# Fitting a nanobody to a bacterial DUF6883 domain

This site on a bacterial DUF6883 domain-containing protein posed a problem of mixed chemistry. Lysines and arginines lay among acidic residues, so a charge that suited one neighbour could repel the next. Hydrophobic side chains on the strands offered surface to bury, while polar loops needed hydrogen-bond partners if they were to give up water.

Target sequence: MKIPEDAIIADDKLTKYLLIHRPEDDKSKFLGLAGFDVSCADSLRDELRALAARVDAVEDGVNSQGTYYLVRGAITGPNGRSLKVVTVWIHLQADGSYRFVTLKPDKSRQP

Starting nanobody: EVQLVESGGGLVQAGGSLRLSCVASGIDIEDSYMAWYRQPPGNERDWVATITRGSIEYADSVKGRFTVSRDNAKNTLYLQMNSLEPEDTATYYCWDLILDIWGQGTLVTVSS

Predicted starting complex, target first:
Amino acid sequence: MKIPEDAIIADDKLTKYLLIHRPEDDKSKFLGLAGFDVSCADSLRDELRALAARVDAVEDGVNSQGTYYLVRGAITGPNGRSLKVVTVWIHLQADGSYRFVTLKPDKSRQP
Amino acid sequence: EVQLVESGGGLVQAGGSLRLSCVASGIDIEDSYMAWYRQPPGNERDWVATITRGSIEYADSVKGRFTVSRDNAKNTLYLQMNSLEPEDTATYYCWDLILDIWGQGTLVTVSS
């Protein structure tokens, strides 16, 4: 099962959460390694959609809001670098829509 | 249809405590991804804390002083603020990361 192409990736999620600098859990520093910054929100959205379109989603739990899905893979930034990510999506029970929730580095190998 | 309403702001003296509430309607916040942000006067909105399905994270500037919790029966997210400093003066916003919606904000003023 793949996340649908019409899944919602909100503008504020990109510009106010992922690409904004934060002292801890600084996703903007990680994304910046591939050249993503706040001006690149559309590029990041396109990479998230492309990843979700090519990789099967894995169910990762259910709560009263809906079913969570993980999509693991690589996204390529404006500078040509590739980042390994885990993207989190939800299938909302209330309206049946799919929404992008967050991403984090894929650290499947640990020292 | 879905709304987040912050309350509990006000004037407090330095060293004091205040608890902010964010009441959600139209969405169930149990195990949801939510955040608190603040906007100091004349400045940009800064991250304060995030609560997810498995963790709560805080900005270094508030760690140890602020605590996030939620009351599922009241569908309410809380921010307990202790040892307040004048630098904590800001409009505080809650944000639902599932629907990417913001509350209207509540003003906290910390005086010396």

All structures here were modelled, and every effect on binding should be read as a prediction. Numbering runs sequentially along each chain and follows no antibody scheme.

In the starting model, the nanobody's CDR3 spanned the target's helix around K13 and its strands around V101. CDR1 met the target's S64 and Q65, while CDR2 and the framework faced its R22 to D25 stretch. Each design was made from, and compared with, the best design so far.

## 1. D28E, S32T and L97S

With D28E and S32T in CDR1 and L97S in CDR3, predicted binding was far weaker. Binder D28 had hydrogen-bonded to target S64 and Q65, and S32 had grazed Q65. Binder L97 had rested against target Y17, its backbone bonded to K13. The new design gave no reliable pose. Serine may have left Y17 uncovered, but no single swap could be blamed.

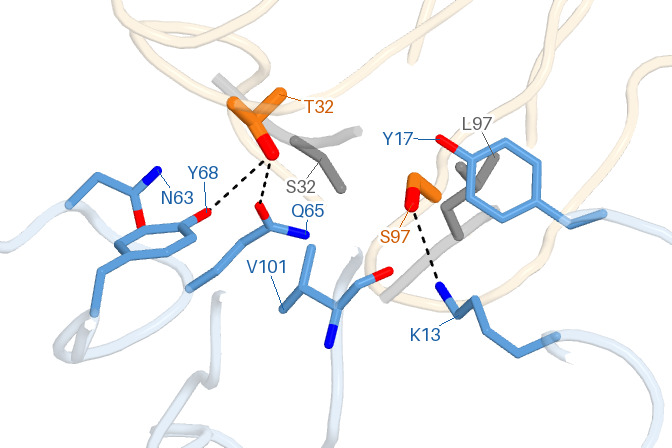
L97S and S32T near target K13, Y17 and Q65, with old side chains gray, new ones orange and target residues blue. Each close-up shows one of several predicted models, with close polar atoms joined by dashes; the description keeps to bonds found in a majority of the models.

## 2. E57S

The CDR2 swap E57S came out behind in the prediction. Glutamate had sat near the like charge of target D25, and serine lay against target E24 instead. Elsewhere, binder D100 lost its salt bridge to target K13 and approached the acidic D12. Removing an apparent repulsion was not enough here.

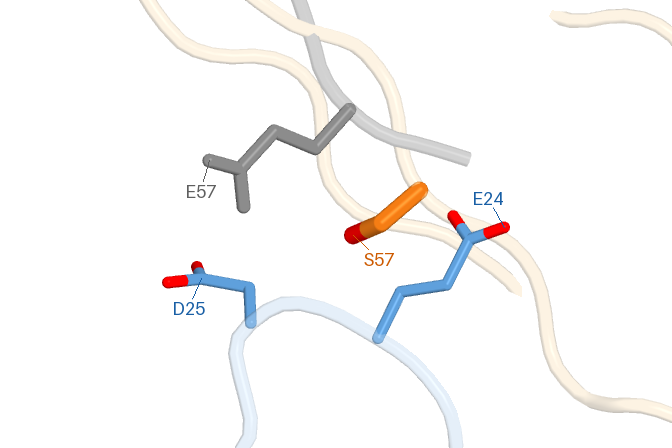
E57S with target E24 and D25.

## 3. R53F

Predicted affinity decreased with R53F, also in CDR2. Arginine had formed a salt bridge with target D60, whereas phenylalanine only brushed target N63. Binder D31 gained hydrogen bonds to target S64, but these apparently did not make up for the lost charge pair.

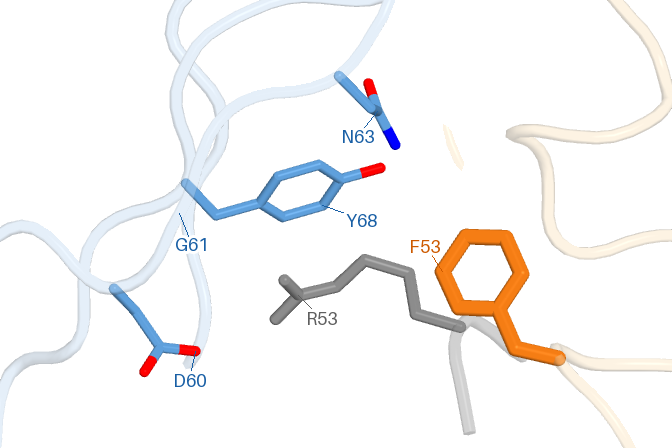
R53F with target D60, N63 and Y68.

## 4. R53V

R53V also made a poorer predicted binder, and the model could not place it with confidence. Valine is short and neutral, unable to pair with target D60. Since a large and a small hydrophobe both fell behind, arginine's charge and reach were probably what mattered.

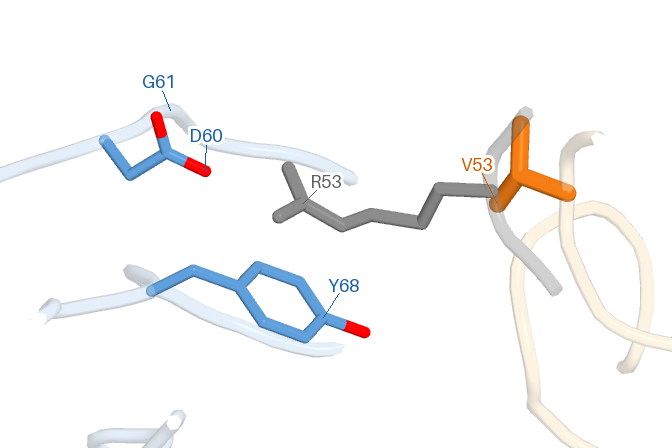
R53V with target D60, G61 and Y68.

## 5. L99N

L99N in CDR3 left predicted binding about the same. Like leucine, asparagine lay against target L92 and kept the backbone hydrogen bond to target R99, suggesting that a neutral polar group was acceptable there. In CDR1, the hydrogen bond to target S64 passed from D28 to D31. The starting design stayed in place.

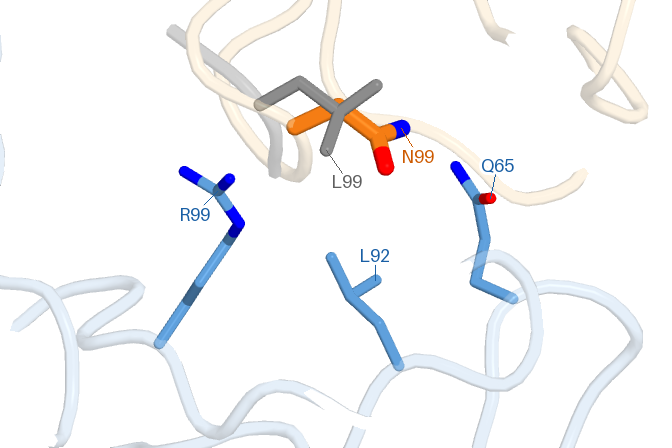
L99N with target Q65, L92 and R99.

## 6. E30D

Predicted affinity hardly moved with E30D in CDR1. Glutamate had no consistent target contact, and the shorter aspartate only skimmed target S64. A conservative swap at the edge of the interface presumably had little to alter, and it was not kept.

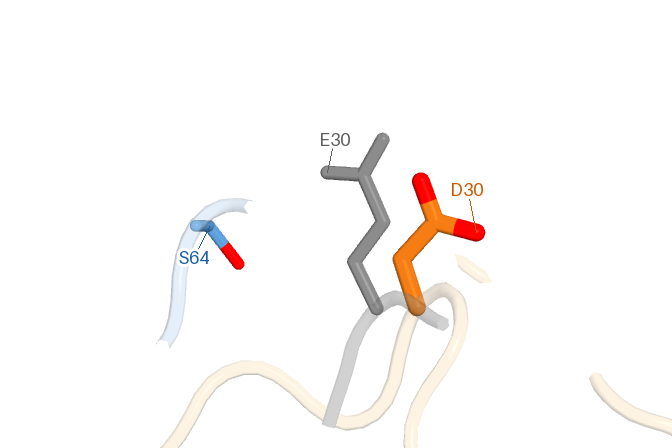
E30D with target S64.

## 7. W95P

W95P, at the base of CDR3, lowered predicted affinity sharply. Tryptophan had lain across target D12, K13, K16 and Y17, its broad ring well suited to the tyrosine and the hydrocarbon stems of the lysines. With proline, no dependable pose emerged. Both the lost surface and proline's constraint on the backbone could have contributed.

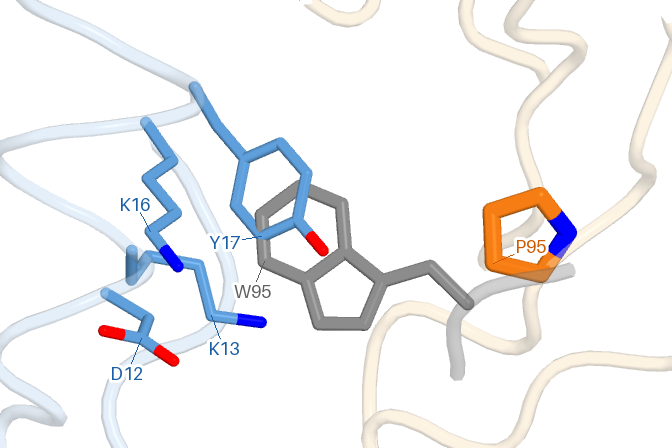
W95P with target D12, K13, K16 and Y17.

## 8. D100G

The design carrying D100G in CDR3 was a much poorer predicted binder. Aspartate had sat against target A10 and K13 and formed salt bridges with K13 and R99, linking helix and strand. The glycine variant had no trustworthy pose, plausibly because it removed that charge and loosened the loop.

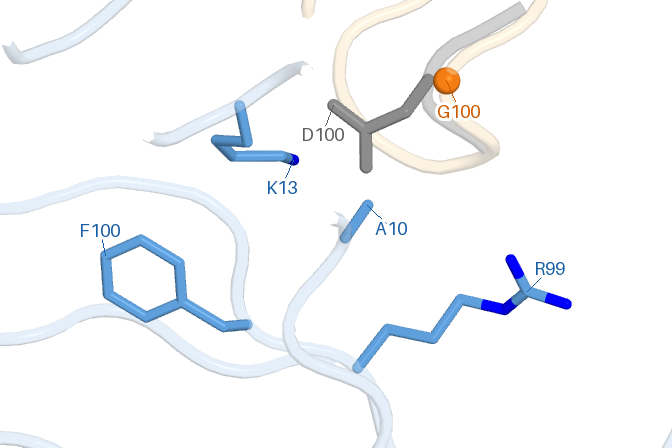
D100G with target A10, K13 and R99.

## 9. T50D

Predicted binding was stronger with T50D in CDR2. Threonine had made only glancing contact with target R22, while aspartate formed a salt bridge with it. A short acid apparently put the complementary charge just where the arginine could use it. This became the best design so far.

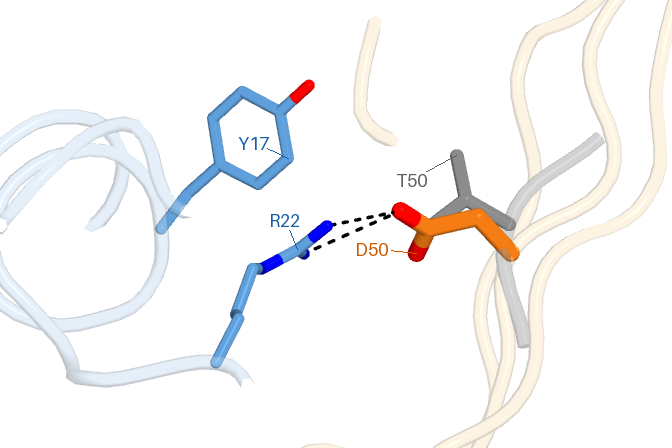
T50D with target Y17 and R22.

## 10. I98F

I98F in CDR3 came out far behind in the prediction. Isoleucine had nestled against Y68, I90 and V101 on the target's strands, and the phenylalanine variant could not be positioned reliably. Both side chains are hydrophobic, so the likely problem was shape, with a larger, flat ring crowding a space suited to a branched chain.

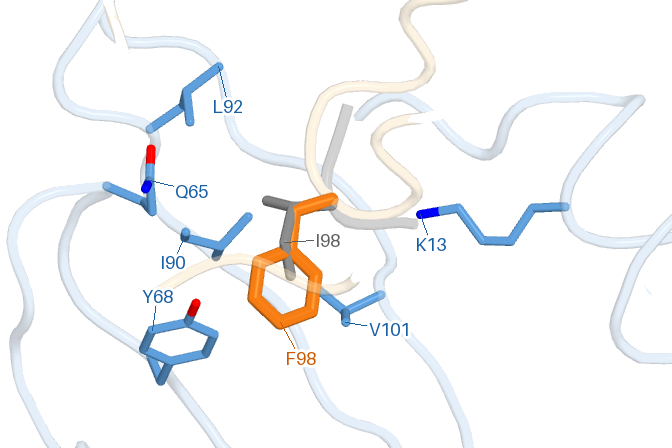
I98F with target Y68, I90 and V101.

## 11. E57S

Tried again with D50 present, E57S made no appreciable difference to predicted affinity and was not kept. Serine removed the like charge near target D25 and lightly touched R22. Binder D100 again lost target K13 and approached D12. Because that also happened in design 2, it did not explain the different outcomes.

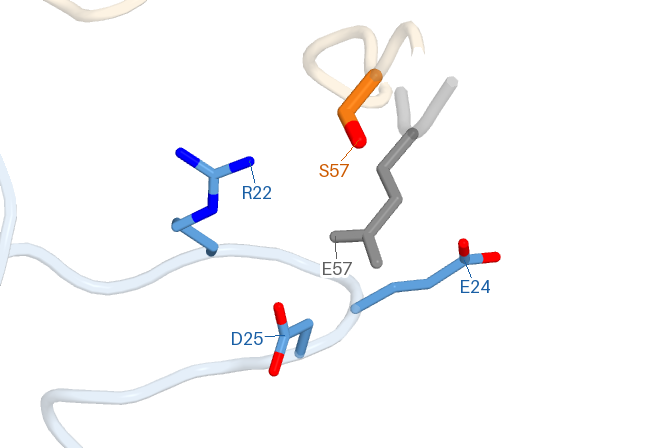
E57S with target R22, E24 and D25.

## 12. L99E

Predicted binding became much weaker with L99E. Leucine had rested on target L92, and glutamate yielded no credible pose. Since neutral asparagine had been tolerated, the trouble was probably charge, or the extra length that came with it. A carboxylate is costly to bury beside a leucine.

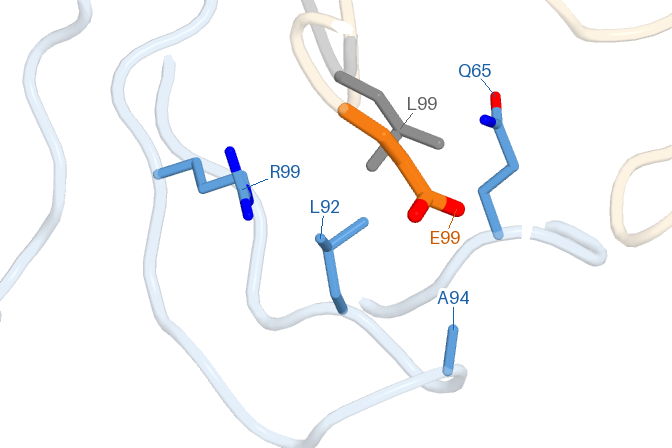
L99E with target Q65, L92, A94 and R99.

## 13. L97Y

With L97Y in CDR3, predicted affinity was lower. Tyrosine kept leucine's backbone bond to target K13 and its packing against Y17, and added a hydrogen bond to R22. Salt bridges also appeared from binder E57 to target R22 and from binder D100 to target R99. However, binder W95 lost contact with target K16. The bulkier ring may have disturbed that neighbour, though the contacts alone did not settle it.

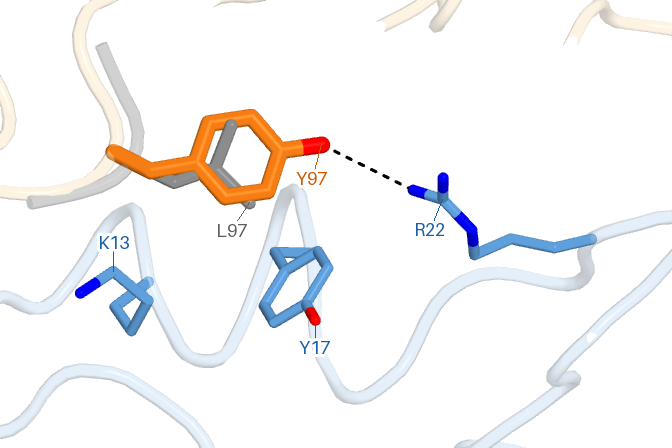
L97Y with target K13, Y17 and R22.

## 14. D28N, E57S and L99W

Combining D28N in CDR1, E57S in CDR2 and L99W in CDR3 increased predicted affinity greatly. Where leucine had touched only target L92, tryptophan also covered A94 and D95, hydrogen-bonded to Q65 and made a backbone bond to R99. Binder S57 replaced the like charge near target D25 with a hydrogen bond to R22. Binder N28 exchanged aspartate's bond to target S64 for a backbone bond to Q65.

Binder E30 and S32 also engaged that target loop, although D100 lost K13. Tryptophan's wider footprint was an attractive explanation, and E57S alone had been neutral, but the credit belonged to the combination. All three swaps were carried forward.

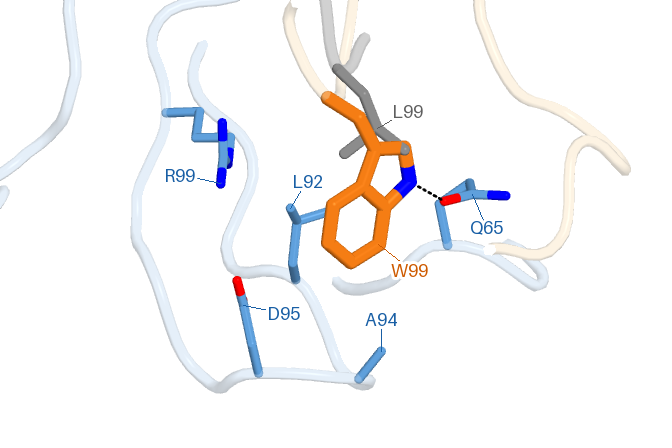
L99W with target Q65, L92, A94, D95 and R99.

## 15. T52I

T52I in CDR2 came out ahead in the prediction and was retained. Threonine had scarcely reached target Y17, whereas isoleucine packed against it, probably burying more of the ring. Binder D100 regained its salt bridge to target K13. In CDR1, S32 gained a hydrogen bond to target Q65, while N28 and E30 lost their backbone bonds to that loop.

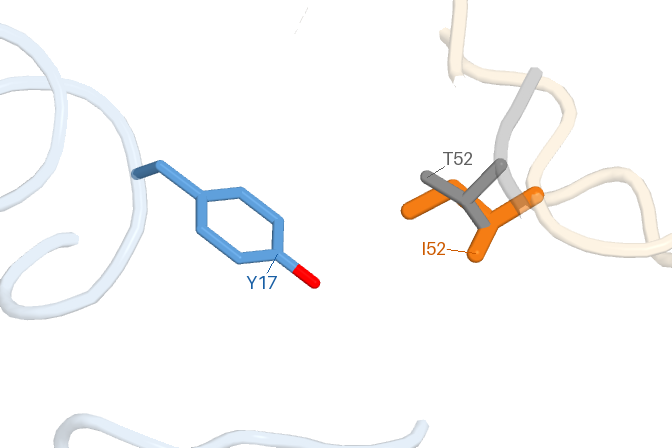
T52I with target Y17.

## 16. Y58L

Y58L in CDR2 was about as good a predicted binder as its parent. Tyrosine and leucine each made only marginal contact with target P23, so the position seemed to contribute little. Tyrosine stayed.

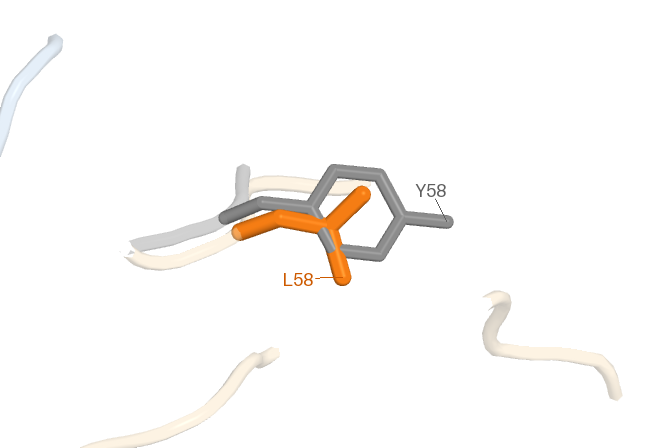
Y58L, with no target residue close enough to be drawn.

## 17. I27S

Predicted affinity was higher with I27S in CDR1, and the swap was kept. Neither side chain did more than graze target Q65, so the effect looked indirect. Neighbouring N28 now hydrogen-bonded to target S64, regained its backbone bond to Q65 and packed against that glutamine. Binder S32 lost its bond to Q65, and D100 its packing against target K13. The smaller, polar serine may have let CDR1 settle differently.

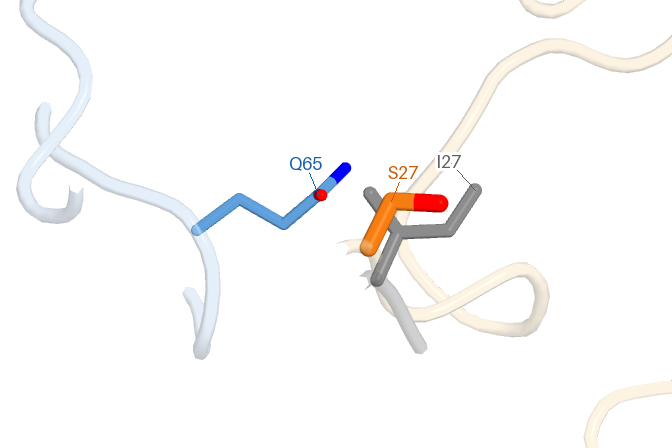
I27S with target Q65.

## The final design

Design 17 was the best overall, carrying I27S, D28N, T50D, T52I, E57S and L99W. Its predicted binding was far stronger than the starting nanobody's, and its interface was modelled with confidence.

Final nanobody: EVQLVESGGGLVQAGGSLRLSCVASGSNIEDSYMAWYRQPPGNERDWVADIIRGSISYADSVKGRFTVSRDNAKNTLYLQMNSLEPEDTATYYCWDLIWDIWGQGTLVTVSS

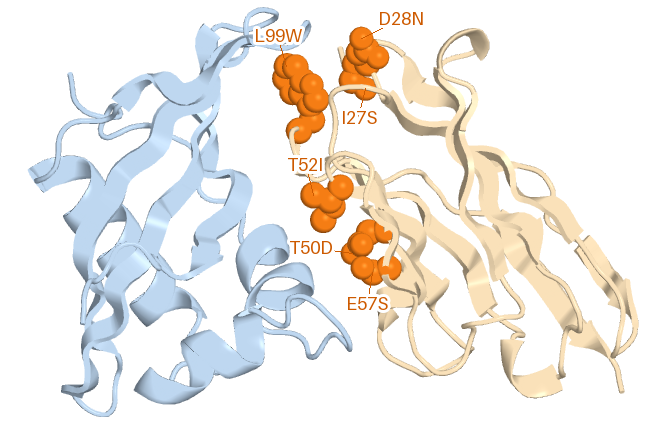
The final complex, with the target pale blue, the binder pale orange and side chains that differ from the start as orange spheres.

## What this target wants from a binder

The predictions favored broad nonpolar cover on the target's helix: binder W95 across D12, K13, K16 and Y17, with aliphatic L97 and I52 against Y17. Framework Y37 and W102 added packing and hydrogen bonds there, though neither was varied. On the strands, they favored compact, branched I98 against target I90 and V101. Position 99 accepted neutral side chains, with tryptophan reaching furthest as part of a favored combination.

Charges were favored where they had partners: binder D100 with target K13 and R99, and binder D50 with target R22. Binder R53 also fared better than its hydrophobic replacements, although its salt bridge to target D60 was not among the final contacts. The target's N63 to Q65 loop was met by polar N28 and D31, with a small serine preferred at binder position 27.

The predictions argued against proline at binder position 95, the aromatic rings tried at 97 and 98, glutamate at 99 and glycine at 100. They favored extending contact around this core while preserving its shape and charge pairing.